Editing a minibinder against a TNase-like protein

A tryptophan on one strand marked the binding site, accompanied by aliphatic side chains, several glutamates and a loop near the start of the chain. The target was a TNase-like domain-containing protein from Alphaproteobacteria. Every structure and binding outcome described here was computed, not measured.

Target sequence: MRVFAKSALLWSFILTIAATTAAPARDIHWEKCRPGQPNTPEKTCVVDGDTIWLEGVNIRLEGYDTPEPQTNICGGEREKALAEQASNRLVTLLNSHSWELKLLGEQGDYGRELGKLYFNGRNVGEILVEERLARWWPDGEEWWCN

Starting binder: MDDISDFFEENRDELRREARSLGVTGRKNGVDAIFQLAMVRARRSDGDPAARERVAERSLRRAFRRHGASSAFRAIVRRFRRRLRRHLRQ

The 90-residue binder laid its second helix across the site, with Ala33 against target Trp99 and Leu101, and Gln36 hydrogen-bonded to the backbone of target Leu101 and Leu103. Its third helix met target Arg26 and Glu55. Each mutant was built from, and compared with, the current lead, initially this design.

With binder Val31 to Arg, the complex was predicted to form far less readily. The valine, in the second helix, had only grazed target Ala25, and the mutant could not be placed with confidence. A long, charged side chain may have fitted poorly here.

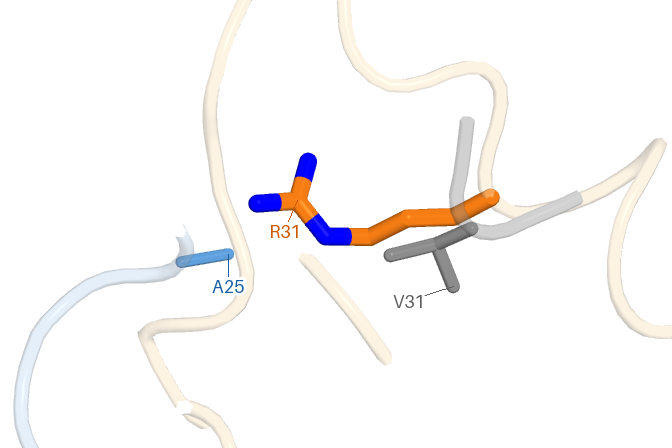
Val31 to Arg near target Ala25, with the old side chain gray, the new one orange and target residues blue. Only one of the repeated predictions is pictured each time, with dashes for its possible hydrogen bonds; the discussion ignores those that don't recur across predictions.

The predicted effect of Arg12 to Gln, Arg16 to Gln, Arg27 to Glu and Leu37 to Phe was much reduced engagement. Binder Arg16 had paired with target Glu100, Arg27 had rested on target Ser98, and Leu37 had packed against target Leu54, Val57 and Leu103. No reliable pose emerged, so lost charge and added bulk could not be separated.

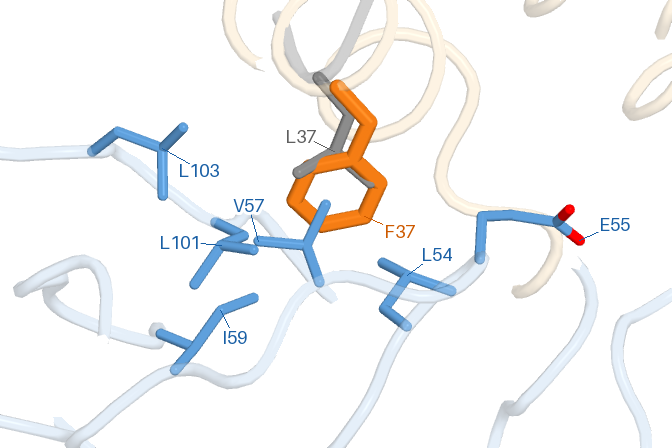
Leu37 to Phe among target Leu54, Val57 and Leu103.

As for Ser5 to Gln, the binder was expected to bind about as well as before. This first-helix position exchanged a glancing contact with target Gly105 for equally faint ones with Lys102 and Leu103.

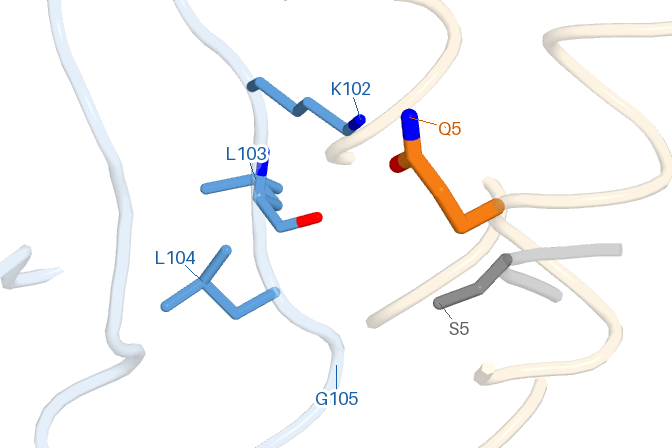
Ser5 to Gln near target Lys102, Leu103 and Gly105.

Predicted affinity for Leu37 to Ile went up. The isoleucine kept target Leu54 and Val57 but left Leu103. Binder Arg41 gained a hydrogen bond to the backbone of target Pro41, and Arg44 traded packing on target Gln107 for one to the Gly111 backbone. Branching nearer the main chain perhaps seated the helix better on this hydrophobic patch. The mutant became the current lead.

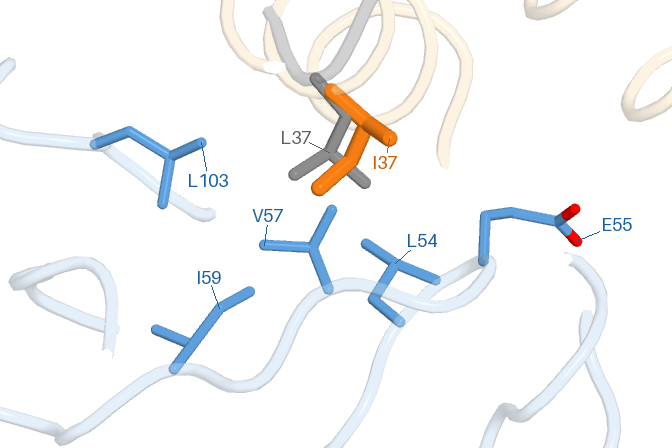
Leu37 to Ile among target Leu54, Val57 and Leu103.

Against the current lead, Gly26 to Glu was computed to be equivalent. Neither loop residue held a steady target contact, and a new backbone hydrogen bond between binder Arg27 and target Trp99 brought no evident benefit. The edit was not kept.

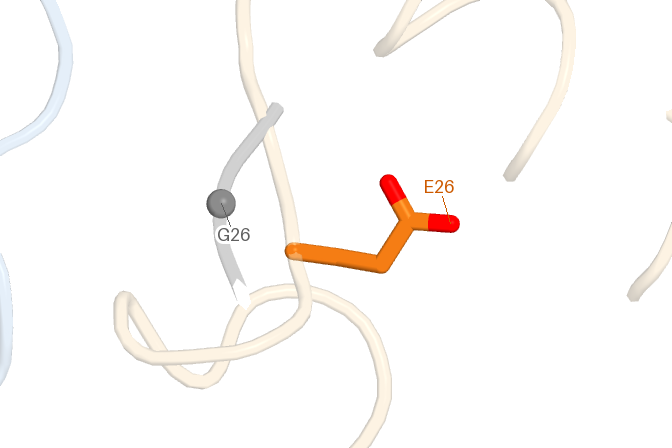
Gly26 to Glu, with the old binder laid onto the new pose and no target residue close enough to draw.

With His67 to Tyr, the complex was predicted to form as readily as before. Like histidine, this third-helix tyrosine hydrogen-bonded to target Glu55 and the Arg26 backbone and packed against Ile28. The larger ring also leaned on Glu55, and binder Arg62 paired with target Glu42, but the current lead stood.

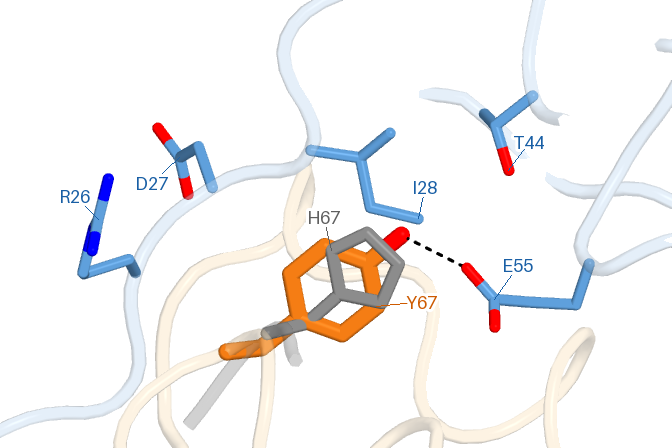
His67 to Tyr beside target Arg26, Ile28 and Glu55.

The modelled effect of Asn29 to Gln, Arg41 to Lys, His67 to Tyr and Ala69 to Tyr was improved engagement. The longer Gln29 added a hydrogen bond to the backbone of target Ala25, and Tyr69 packed on that alanine. Lys41 kept the arginine's backbone bonds to target Pro41 and Glu55 while adding packing on Val57. Tyr67 repeated its earlier contacts. Since it had been neutral alone, the gain probably needed the other edits. All four were carried forward.

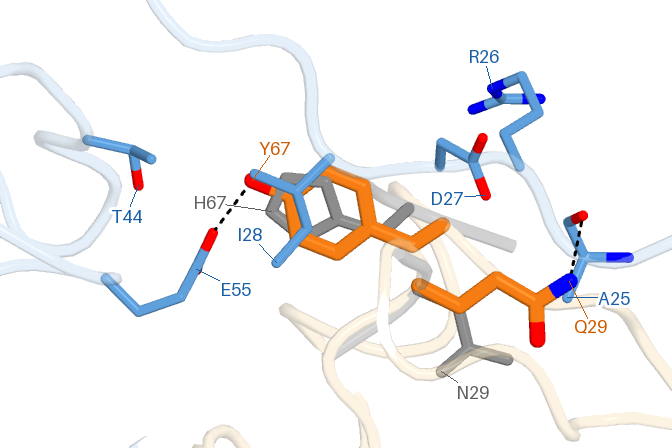
His67 to Tyr and Asn29 to Gln near target Ala25, Arg26, Ile28 and Glu55.

As for Gly26 to Glu on this new lead, predicted binding was about unchanged. The glutamate again found no steady partner, and binder Ala63 slipped off target Glu55 at no apparent cost.

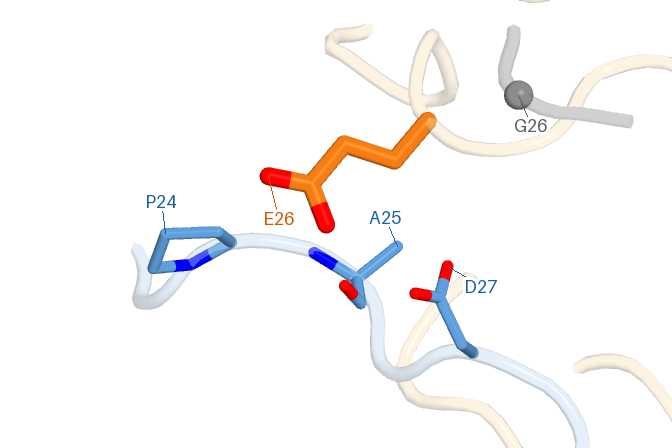
Gly26 to Glu near target Pro24, Ala25 and Asp27.

Predicted affinity for Arg44 to Glu stayed about the same. This second-helix arginine had formed a salt bridge with target Glu113 and bonded to the Gly111 backbone. Glutamate instead put like charges close together, though it hydrogen-bonded to target Gln107. Either that bond compensated or the salt bridge contributed little. Arg44 stayed.

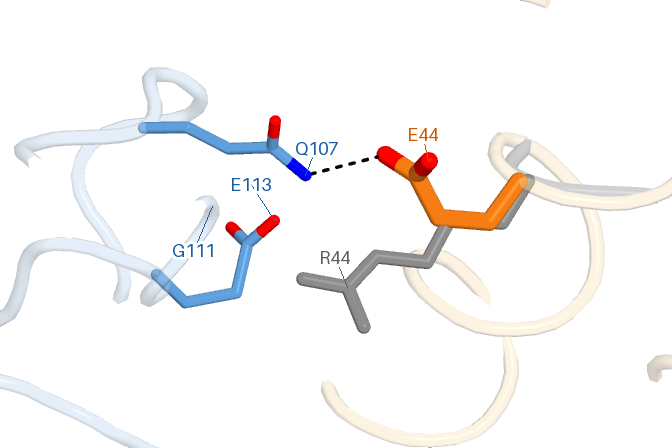
Arg44 to Glu beside target Gln107, Gly111 and Glu113.

Against the current lead, Thr25 to Glu, Asp32 to Ser, Ile34 to Leu and Arg54 to Asp together were computed to bind more strongly. Serine removed a negative charge from beside target Glu100, a plausible but unisolated benefit. Leu34 only brushed target Ile28 and Glu55, and binder positions 25 and 54 had no steady contacts. Binder Met1, Leu22 and Arg27 gained packing on target Gly105, Ala25 and Asp27, respectively, while Arg16 lost its salt bridge and Lys28 let go of target Asp27 and Ile28. This became the current lead.

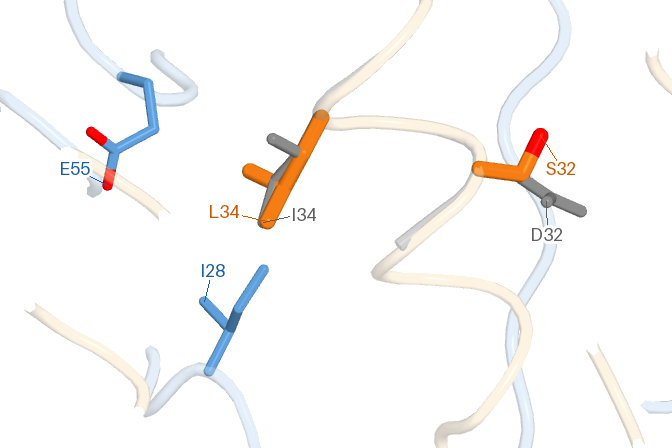
Ile34 to Leu and Asp32 to Ser, shown with target Ile28 and Glu55.

With Glu9 to Asp, Leu22 to Asn, Gly26 to Leu and Arg44 to Lys, the complex was predicted to form less readily. Lys44 preserved the arginine's salt bridge and backbone bond, and Leu26 found no partner. Asp9, however, sat near the like-charged target Glu100, and polar Asn22 gave up the leucine's packing on target Ala25. Either could have contributed.

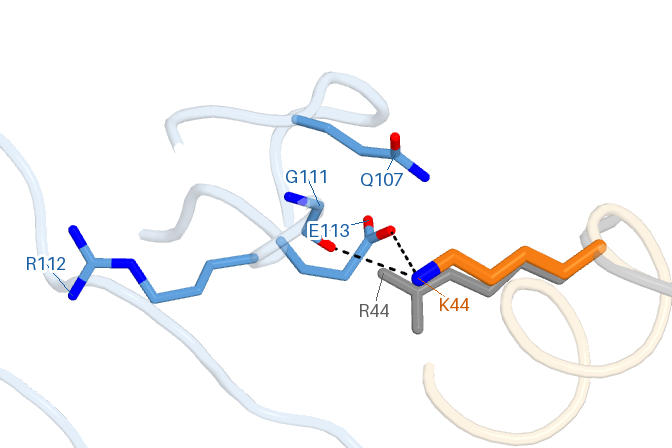
Arg44 to Lys beside target Gly111 and Glu113.

The predicted effect of Glu9 to Asp, Arg12 to Leu, Arg27 to Asn and Arg52 to Lys was reduced engagement. Asp9 this time paired with target Lys102, while Leu12 and Lys52 contributed little contact. Asn27 still touched target Asp27 but lost the arginine's salt bridge to it and its hydrogen bond to the Asn95 backbone. Binder Leu22 and Val24 also left target Ala25, suggesting a loosened loop.

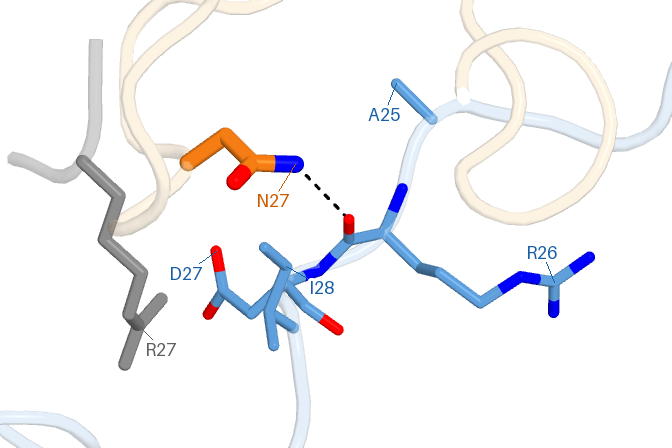
Arg27 to Asn near target Arg26 and Asp27, with the old binder laid onto the new pose.

As for Glu9 to Val, Arg27 to Val, Val40 to Tyr and Arg44 to Gln, the binder was expected to bind far worse. Tyr40 kept the valine's packing on target Val57 and Glu113, and position 9 remained out of contact. Val27 lost the target, and Gln44 merely skimmed target Gln107. Given the earlier tolerance at position 44, losing Arg27 or adding bulk at 40 seemed likelier causes.

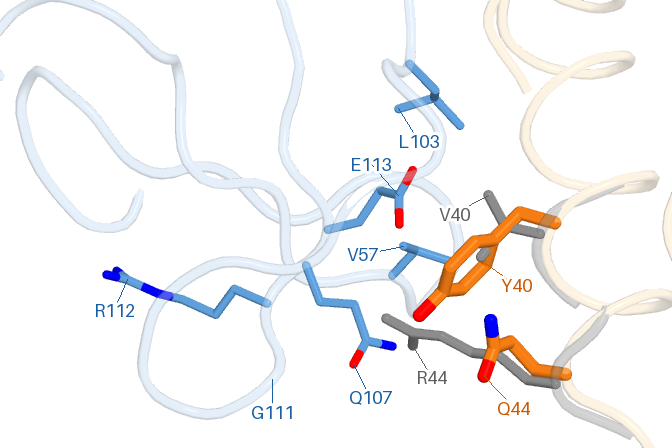
Val40 to Tyr and Arg44 to Gln near target Val57, Gln107 and Glu113.

Predicted affinity for Asn11 to Leu went down. Neither first-helix residue contacted the target steadily, so direct contacts offered no explanation. Elsewhere, binder Met1, Leu22 and Val24 lost packing, while Glu9 paired with target Lys102.

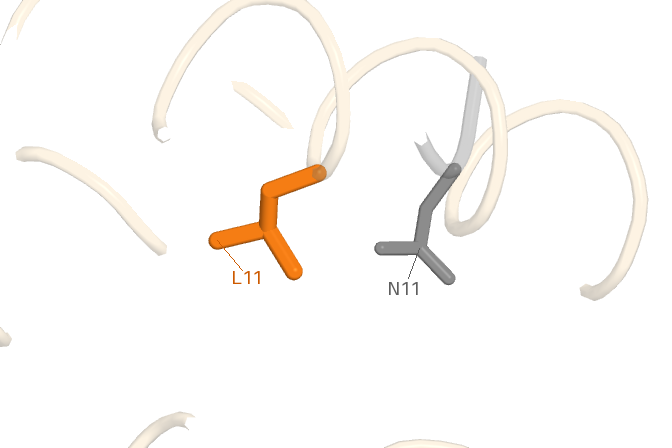
Asn11 to Leu, with the old binder laid onto the new pose and no target residue close enough to draw.

Against the current lead, Val24 to Ala, Gly26 to Glu, Arg27 to Gln and Ile37 to Val together were computed to bind much more weakly. The smaller Val37 still reached target Leu54 and Val57, and Glu26 grazed target Asp27. Ala24 lost the valine's packing on target Ala25 and Arg26, while Gln27 exchanged the arginine's polar bonds for packing on target Ala25. A weakened loop was plausible, though no edit was isolated.

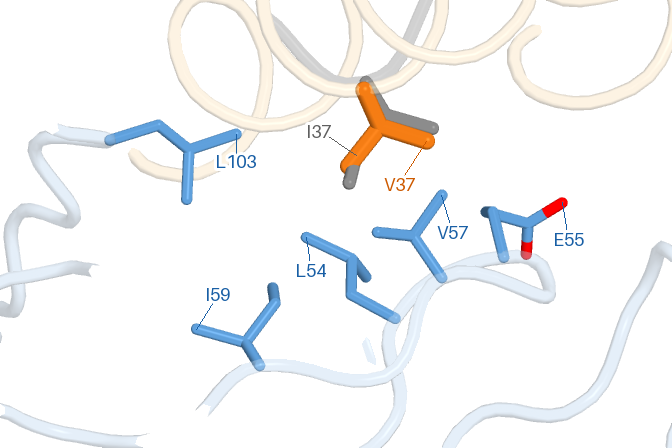
Ile37 to Val among target Leu54, Val57 and Leu103.

With Arg27 to Phe, the complex was predicted to form less readily. The uncharged ring could replace neither the salt bridge to target Asp27 nor the bond to the Asn95 backbone, and it made no steady contact. Binder Ala33 also left target Leu101. This single edit supported a role for arginine in anchoring the loop.

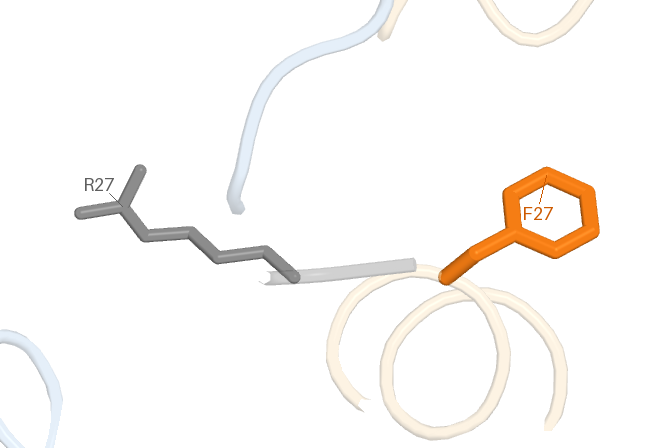
Arg27 to Phe, with the old binder laid onto the new pose and no target residue close enough to draw.

The modelled effect of Glu25 to Val, Gln29 to Val, Val40 to Gln and Arg44 to Tyr was greatly reduced engagement. Gln29 had by now lain against target Trp99 and Glu100, whereas Val29 met Asp27 and Ile28, suggesting a shifted pose. Val25 made no steady contact, Gln40 kept the valine's partners, and Tyr44 traded target Gly111 and Glu113 for Gln107. Blame could not be assigned to one edit.

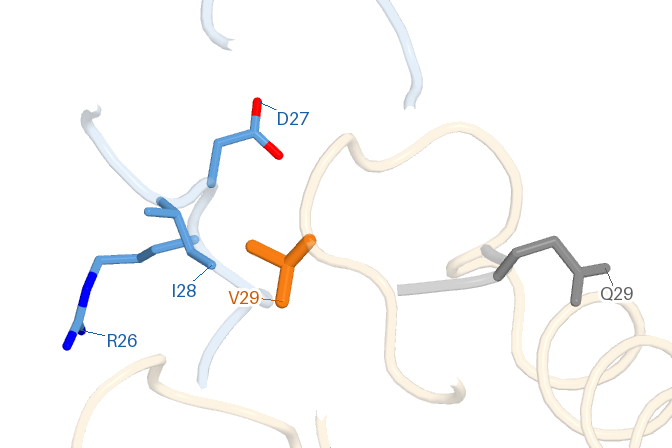
Gln29 to Val near target Asp27 and Ile28, with the old binder laid onto the new pose.

The best design overall carried Thr25 to Glu, Asn29 to Gln, Asp32 to Ser, Ile34 to Leu, Leu37 to Ile, Arg41 to Lys, Arg54 to Asp, His67 to Tyr and Ala69 to Tyr. It was predicted to bind far better than the start, with a confidently modelled interface.

Final binder: MDDISDFFEENRDELRREARSLGVEGRKQGVSALFQIAMVKARRSDGDPAAREDVAERSLRRAFRRYGYSSAFRAIVRRFRRRLRRHLRQ

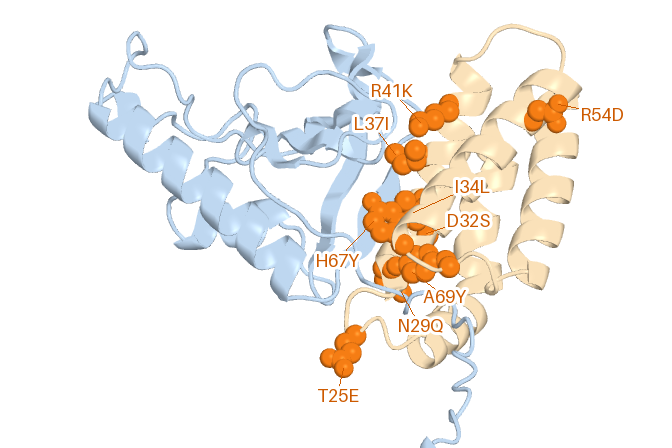
The final complex, with the target pale blue, the binder pale orange and side chains changed from the start as orange spheres.

The predictions favored a helix presenting Ala33 to target Trp99 and Leu101, Gln36 to the neighboring strand backbone, and Ile37 and Val40 to the patch around target Val57. Only the isoleucine was isolated as an improvement. They also favored Arg27 facing target Asp27, with hydrophobic residues at binder positions 22, 24 and 69 covering target Ala25. Binder Lys41, Arg66 and Tyr67 supplied hydrogen bonds or positive charge around target Glu55, while positions 5, 26 and 44 tolerated some change. The predictions argued against replacing Arg27, placing arginine at 31 or leucine at 11 and, less certainly, bringing acidic side chains close to target Glu100.